Minibinder edits against an archaeal UPF0175 family protein

Target sequence: MNELHVTFPKSLEITLNKSESETVSTIKEIVALHLYKNGTISLGKAGEIMGLSKQEMLHLLSIRRIPINYDVDDLESDLETLDRVLG

Starting binder, 73 residues: SRKRKLAAEAQTLYNVFKFAAKQGFKEAKEEIEKLEEFLRQVLSPEEAEEYFDALENGDDAKLAEMHRELAAQ

In silico complex, binder last:
Amino acid sequence: MNELHVTFPKSLEITLNKSESETVSTIKEIVALHLYKNGTISLGKAGEIMGLSKQEMLHLLSIRRIPINYDVDDLESDLETLDRVLG
Amino acid sequence: SRKRKLAAEAQTLYNVFKFAAKQGFKEAKEEIEKLEEFLRQVLSPEEAEEYFDALENGDDAKLAEMHRELAAQ
Repeated sequence: MNELHVTFPKSLEITLNKSESETVSTIKEIVALHLYKNGTISLGKAGEIMGLSKQEMLHLLSIRRIPINYDVDDLESDLETLDRVLG
Repeated sequence: SRKRKLAAEAQTLYNVFKFAAKQGFKEAKEEIEKLEEFLRQVLSPEEAEEYFDALENGDDAKLAEMHRELAAQ
């Protein structure tokens, strides 16, 4: 697994009024949703960044009122999963 | 059981394809039909009515709840 490591001031936890783990999750969400909304990454990639299942992603998009940005690359990936499920 | 795990994944795919279709994505119509038949085979009649009613009404909180219940079994 190839990972990027970044450092933020500890005071960010105080600013956000969140625990360390919640702060990390918030940062991942902000980055992933920004890139998803502007079309840079797929639904699946955004879920990988946030550690969310696809169903959890659909729920998140619903509560944040973000439309699904579904393209043929998403379809090809989902068709592979479909073949495994129905196989 | 393994069938119940597959039901949760099938539900997720169905939700994704239905969302995409509502936004004009047309390429998954046969897949939607196959997934619906699969879900009706593996869910009880009561579960299926609850699920498809929630989907028709856009009740995403209920859909997430049902998915968690299926995945936990």

The site is a mostly helical part of the target, running from Ser53 to Leu86. One side offers Lys54, Gln55, Leu58, His59 and Ser62, a loop supplies Ile68, Tyr70 and Asp71, and the far side presents the hydrophobic Val72, Leu75, Leu79, Leu82, Val85 and Leu86 alongside Asp78, Thr81 and Arg84. The starting binder lays its first helix across this surface, with further contacts from the following loop and from its second and fourth helices. All structures and binding effects here are computed rather than measured, so they may be mistaken.

Mutant 1. F19W + F25I. Binder Phe19, in the first helix, rests on target Leu58 and Ile68, while binder Phe25, in the loop, lies against target Tyr70, Asp71, Val72 and Leu75. The pair ranks worse than the starting design and yields no reliable bound structure. Tryptophan may be too bulky, or isoleucine may cover less of the target than a flat ring does, but the two effects cannot be separated.

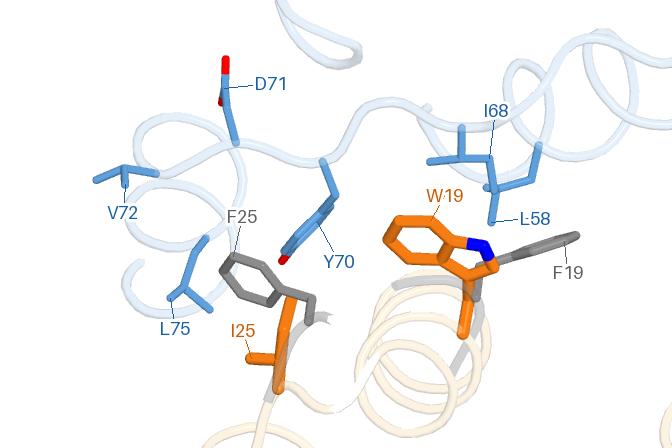
F19W and F25I near target Leu58, Ile68, Tyr70 and Leu75, with old side chains in gray, new ones in orange and target residues in blue. Dashes in these pictures mark polar contacts in a single prediction; the discussion ignores those that don't recur across predictions.

Mutant 2. F19I. The same binder ring on target Leu58 and Ile68 now changes alone, to a smaller branched side chain. Computed binding goes up, and this becomes the best design so far. Ile19 keeps both partners. Binder Gln23 now leans on target Tyr70 and hydrogen-bonds to its backbone, while binder Val16 loses its packing there. A more compact hydrophobic residue may let this end of the helix settle against the target loop.

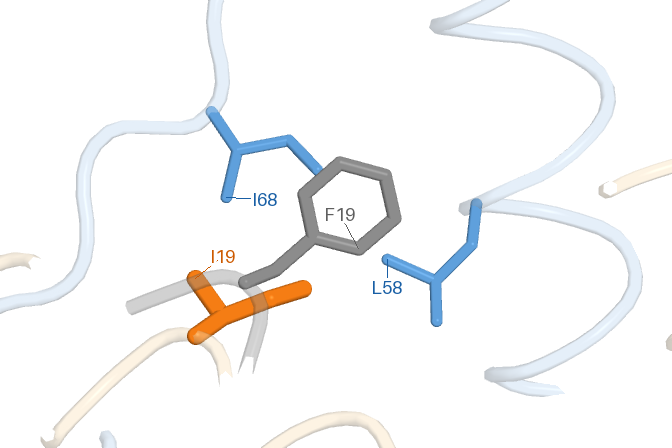
F19I beside target Leu58 and Ile68.

Mutant 3. L6M + A20G. Near opposite ends of the binder's first helix, Leu6 touches target Val85 and Ala20 touches target Tyr70. The mutant ranks far worse than the best design so far, and its placement on the target is uncertain. Glycine removes a contacting methyl group and tends to loosen helices, and methionine is more flexible than leucine. Either could contribute.

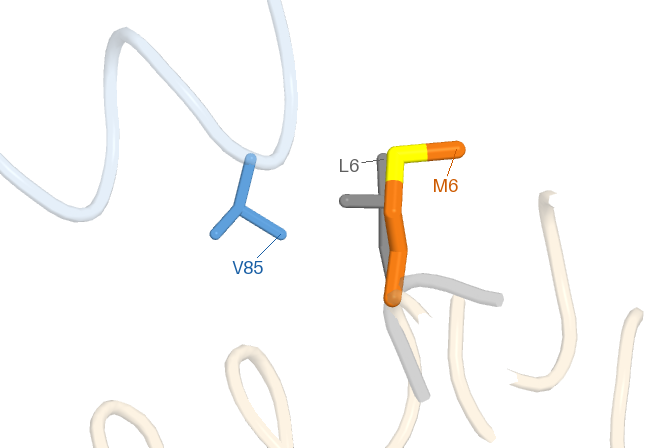
L6M beside target Val85, with the mutant overlaid on the earlier pose.

Mutant 4. L6K. Binder Leu6, which packs against target Val85, becomes a long, positively charged residue. This is predicted to destabilize the complex severely, leaving no trustworthy pose. Without a bound structure the cause is unclear, and the result speaks only for this particular sequence background.

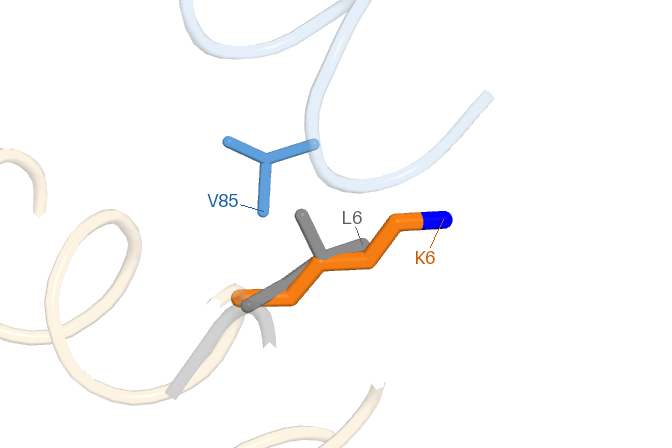
L6K beside target Val85, overlaid on the earlier pose.

Mutant 5. A10E. Binder Ala10, one turn further along the helix, only grazes target Val85. Computed binding drops sharply, and the binder no longer docks convincingly. A likely reason is that glutamate brings bulk and a charge next to a hydrophobic surface, where a carboxylate would shed water without finding a partner.

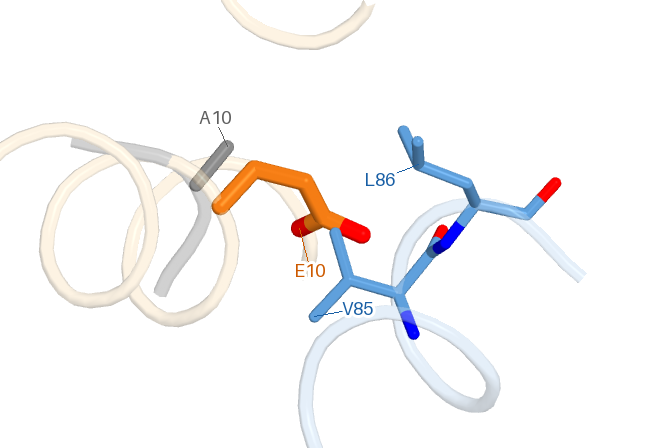
A10E near target Val85 and Leu86, overlaid on the earlier pose.

Mutant 6. L13A + N15R + F17Y. Binder Leu13 sits among target Asp78, Thr81, Leu82 and Val85. Binder Asn15 hydrogen-bonds to target Gln55 and touches Leu58, and binder Phe17 covers target Leu75, Asp78, Leu79 and Leu82. Together the edits rank far worse, with no dependable model of the complex. Alanine could leave a cavity, tyrosine could bury a hydroxyl among leucines, and arginine could disrupt the polar contact, though none is tested alone.

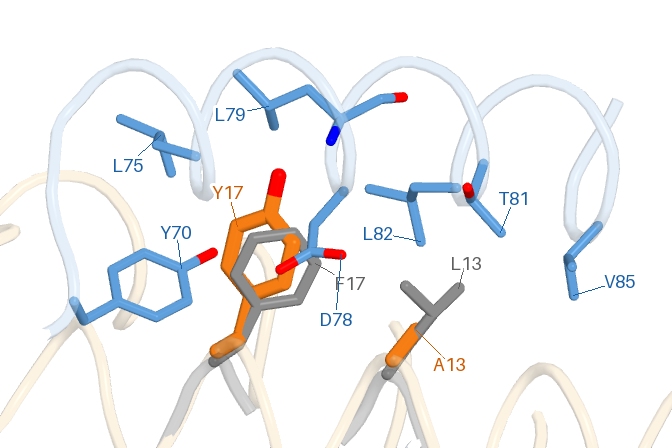
F17Y and L13A against target Leu75, Asp78, Leu79, Leu82 and Val85, overlaid on the earlier pose.

Mutant 7. E31K + D60N. Binder Glu31, in the second helix, touches target Leu82. Binder Asp60, in the fourth, lies against target His59 and Ser62 and hydrogen-bonds to the serine. The pair is predicted to stabilize the complex and joins F19I in the best design so far. Lys31 reaches target Leu79 as well as Leu82, Asn60 preserves the aspartate's contacts, and binder Lys34 leaves target Leu86. Lysine's long hydrocarbon stem may suit the leucines, and removing negative charge may help near the target's acidic residues. Neither edit can be credited separately.

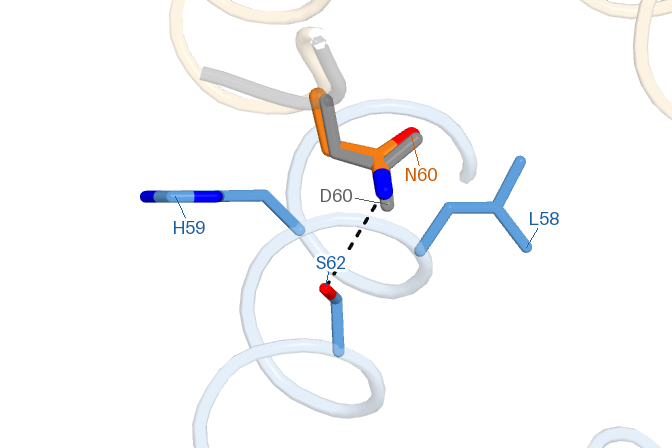
D60N beside target Leu58, His59 and Ser62.

Mutant 8. V16R + A20G. Binder Val16 makes only glancing contact with target Leu58, Tyr70 and Asp78, and binder Ala20 rests on Tyr70. Computed binding goes down. Arg16 packs against target Leu58 and Asp78 and forms salt bridges with Asp74 and Asp78, while Gly20 hardly reaches Tyr70. Some contacts appear elsewhere, but binder Thr12, Asn15 and Phe17 lose their packing on target Lys54, Leu58 and Leu75, respectively. The salt bridges apparently do not make up for the rearranged packing or the glycine in the helix.

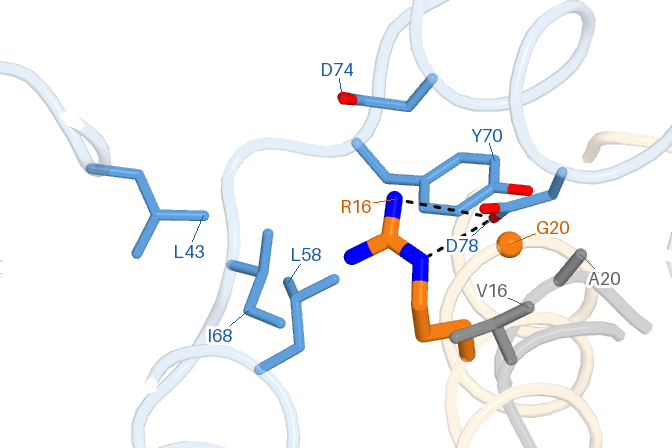
V16R and A20G near target Leu58, Tyr70, Asp74 and Asp78.

Mutant 9. A20T + A61L. Binder Ala20 lies on target Tyr70, and binder Ala61, in the fourth helix, just brushes target His59. With both enlarged, the design ranks worse. Thr20 still meets Tyr70, and Leu61 gets no better hold on His59. Despite gains at other positions, binder Leu13 slips off target Val85, and binder Phe17 off target Leu75 and Asp78. The branched threonine may nudge the first helix out of place. Every mutant replacing Ala20 has ranked worse, though always with a second edit present.

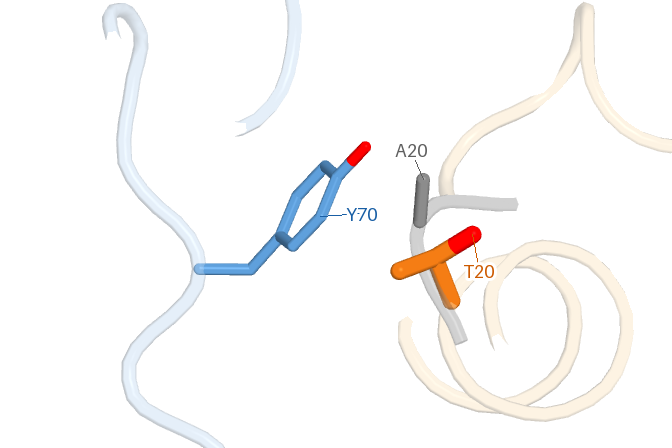
A20T beside target Tyr70.

Mutant 10. E9L + N15H + L63H. Binder Glu9 forms a salt bridge with target Arg84, binder Asn15 touches target Leu58, and binder Leu63 skims target Gln55. The combination is predicted to destabilize the complex greatly, and no credible pose emerges. Leucine cannot pair with the arginine's charge, which is one plausible cost, but the histidines may also fit poorly.

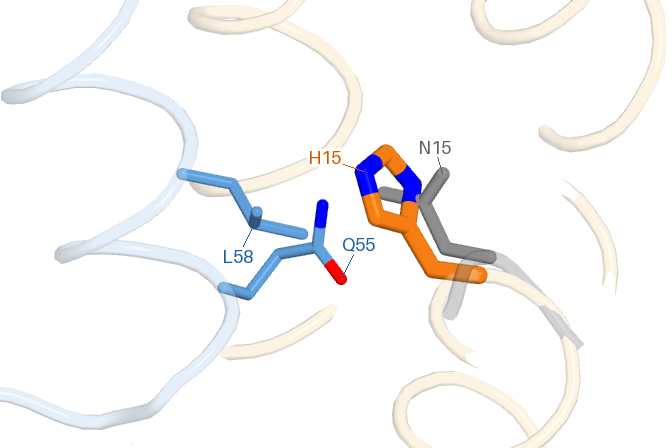
N15H near target Gln55 and Leu58, overlaid on the earlier pose.

Mutant 11. A10G + E27D + A64S. Binder Ala10 and Glu27 lightly touch target Val85 and Leu75, respectively, and binder Ala64 packs against target His59. Computed binding falls steeply. Gly10 still grazes Val85, Asp27 has no lasting contact, Ser64 loosens on His59, and binder Asn60 loses its hydrogen bond to target Ser62. These modest changes do not fully explain so large a drop. Each new residue favors helix less than the old one, so a less stable binder fold may contribute.

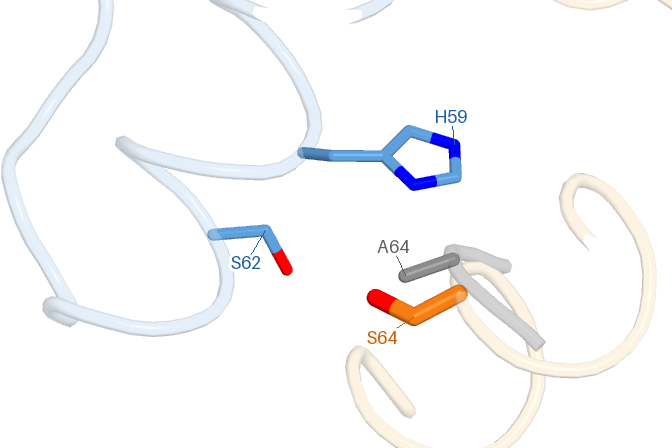
A64S near target His59 and Ser62, with the old binder overlaid on the new pose.

Mutant 12. D53E. Binder Asp53, in the third helix, has no consistent contact with the target. The ranking is essentially unchanged, and the edit is not kept. Glu53 also stays clear of the interface, as one would expect when an outlying side chain grows slightly and keeps its charge.

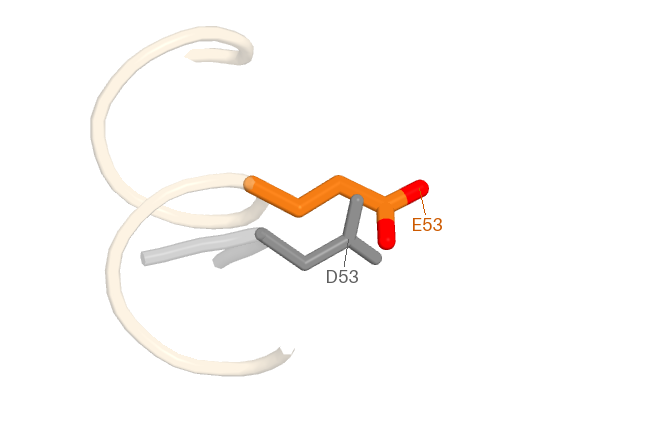
D53E, with no target residue near enough to be drawn.

Mutant 13. L6K. The edit from mutant 4 returns, now in a binder carrying E31K + D60N, where Leu6 still touches target Val85. This time computed binding holds about level, and the best design so far stays as it is. Lys6 packs against Val85, presumably through its hydrocarbon stem. Leucine is therefore not always required here. The earlier background may have been more easily unsettled, or the earlier prediction less reliable, and the contacts do not say which.

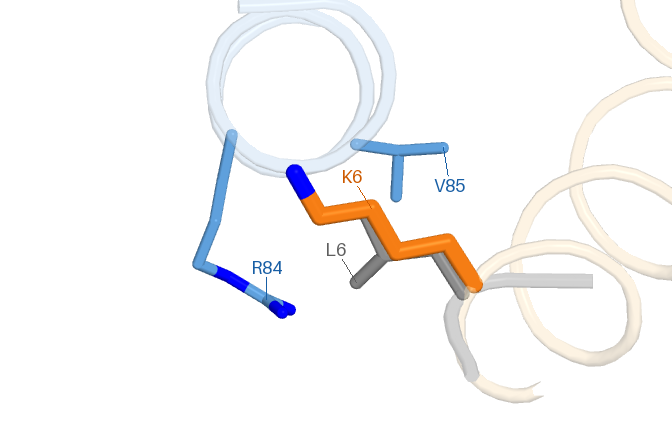
L6K beside target Arg84 and Val85.

Mutant 14. F17Y + F25Y. Binder Phe17 covers target Leu75, Asp78, Leu79 and Leu82, and binder Phe25 covers target Tyr70, Asp71, Val72 and Leu75. Adding a hydroxyl to each ring makes the design rank far worse, with no well-defined binding mode. At least one ring probably occupies a spot too tight or too hydrophobic for a polar tip. F17Y also appears in mutant 6, but it has company both times.

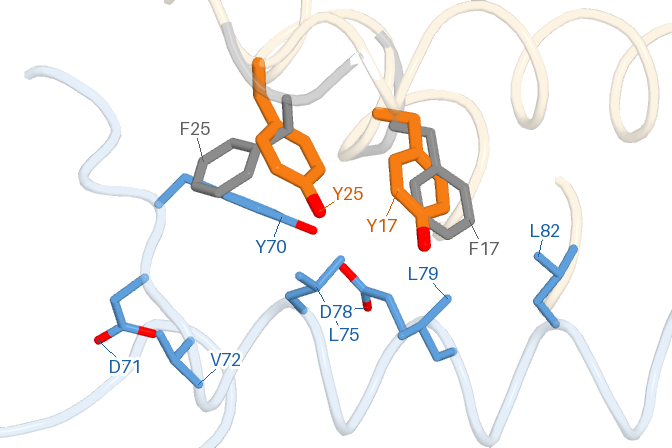
F17Y and F25Y against target Tyr70, Val72, Leu75, Leu79 and Leu82.

Mutant 15. L13Y + F25L + E27N. Binder Leu13 nestles against target Asp78, Thr81, Leu82 and Val85, binder Phe25 spans target Tyr70, Asp71, Val72 and Leu75, and binder Glu27 brushes Leu75. The predicted result is a much less stable complex whose geometry is unresolved. Tyrosine may overfill the space at position 13, while leucine may underfill the space at 25. The share due to Asn27 is unknown.

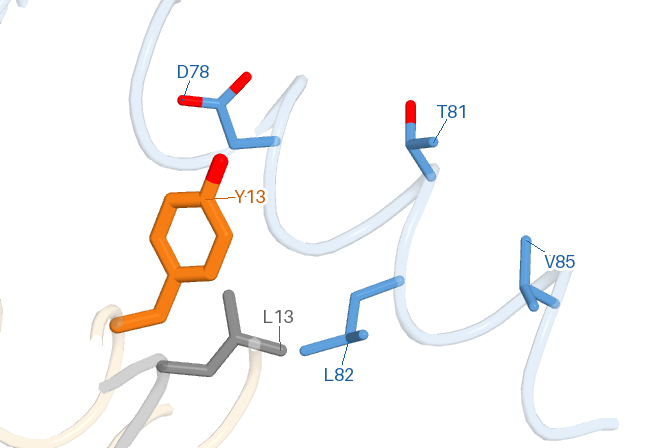
L13Y against target Asp78, Thr81, Leu82 and Val85.

Mutant 16. A21K. Binder Ala21 follows Ala20 in the first helix but makes no steady contact with the target. The mutant ranks about the same and is not carried forward. Lys21 finds no partner either, which suggests that this position has room for a long, charged side chain but gains nothing from it.

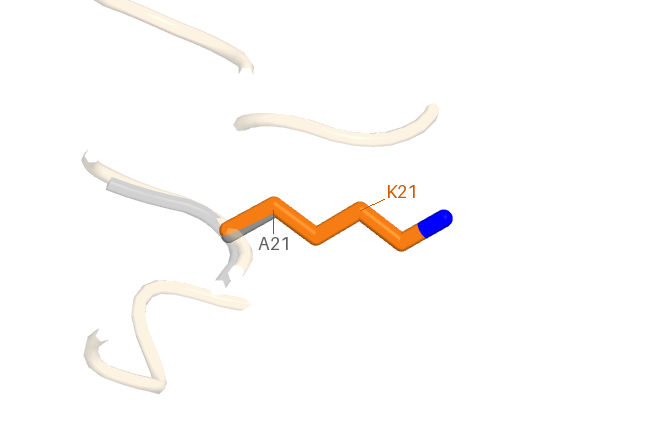
A21K, with no target residue within drawing range.

Mutant 17. T12S + L13I + F25L. Binder Thr12 touches target Lys54. Binder Leu13 again starts against target Asp78, Thr81, Leu82 and Val85, and binder Phe25 against the stretch from target Tyr70 to Leu75. Although the edits look conservative, computed binding goes far down and the pose becomes unreliable. Serine lacks a methyl group, isoleucine branches closer to the backbone, and leucine has no flat ring. Shape may thus matter as much as hydrophobicity, though the responsible edit is not isolated.

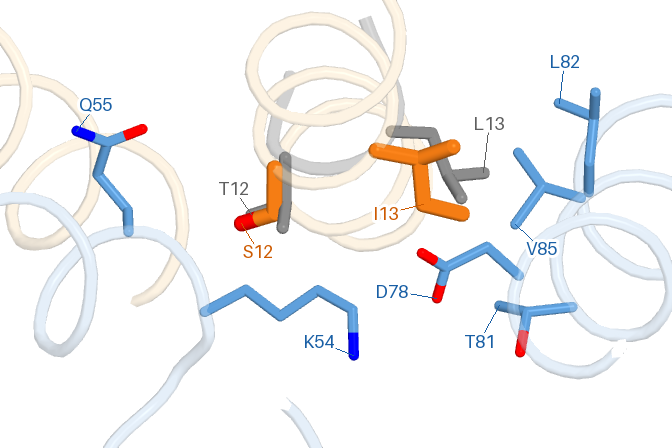
L13I and T12S near target Lys54, Gln55, Asp78, Leu82 and Val85.

Mutant 18. Q23R + Y51I + H67E. Binder Gln23 hydrogen-bonds to the backbone of target Ile68 and Tyr70 and leans on Tyr70. Binder Tyr51, in the third helix, has no regular target contact, and binder His67, in the fourth, rests on target Gln55. The mutant ranks far better, and all three edits are kept. Arg23 retains only the bond to the Ile68 backbone, and Ile51 remains off the interface. Glu67 hydrogen-bonds to target Ser53, although it sits near the like-charged target Glu56. Binder Val16 now packs on target Lys54 and Asp78, and binder Ile19 on target Tyr70. Binder Phe38 loses target Val85, and binder Asn60 its bond to target Ser62. The new polar contact and a reseated first helix may explain the gain, which belongs to the edits as a group.

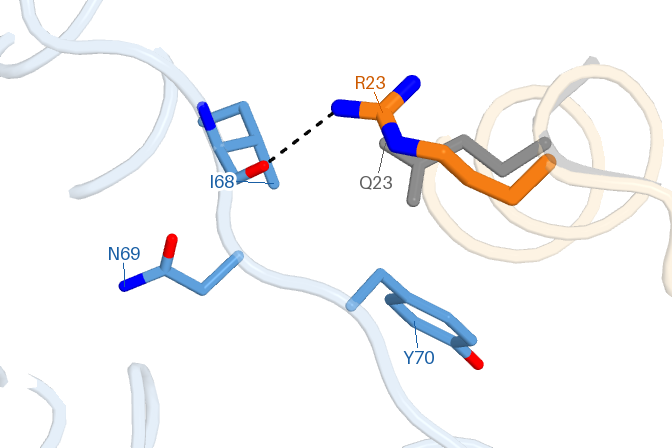
Q23R beside target Ile68, Asn69 and Tyr70.

The best design overall is mutant 18, carrying F19I + Q23R + E31K + Y51I + D60N + H67E. It ranks far better than the start, and its interface is predicted with confidence.

Final sequence: SRKRKLAAEAQTLYNVFKIAAKRGFKEAKEKIEKLEEFLRQVLSPEEAEEIFDALENGDNAKLAEMERELAAQ

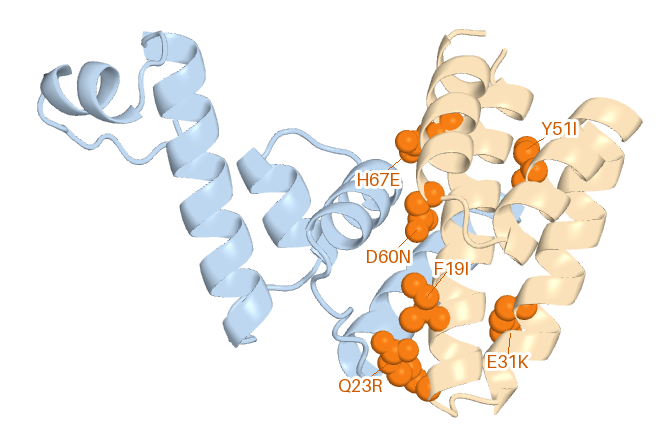
The final complex, with the target in pale blue, the binder in pale orange and side chains that differ from the start as orange spheres.

The predictions favor a binder that covers the target's hydrophobic surface with closely fitted side chains. Binder Leu13 and Phe17 lie on the helix bearing target Leu75, Leu79, Leu82 and Val85, flanked by binder Lys31, Leu35 and Phe38, and binder Phe25 covers target Tyr70 and Val72. Every mutant altering position 13, 17 or 25 ranks worse, although each carries several edits. Position 19 favors isoleucine over phenylalanine beside target Ile68, the only gain traced to a single edit. Alanine appears to suit positions 10 and 20, and valine 16.

Around this core, the favored design uses polar binder residues: Glu9 pairs with target Arg84, Asn15 and Asn60 bond to target Gln55, Arg23 to the backbone of target Ile68, and Glu67 to target Ser53. Binder positions 21 and 53 accept the changes tried, while tolerance for lysine at 6 depends on the background. The predictions argue against a negative charge at position 10 and, less directly, against hydroxyls on the core rings, glycine in the first helix, and salt bridges gained at the expense of existing packing.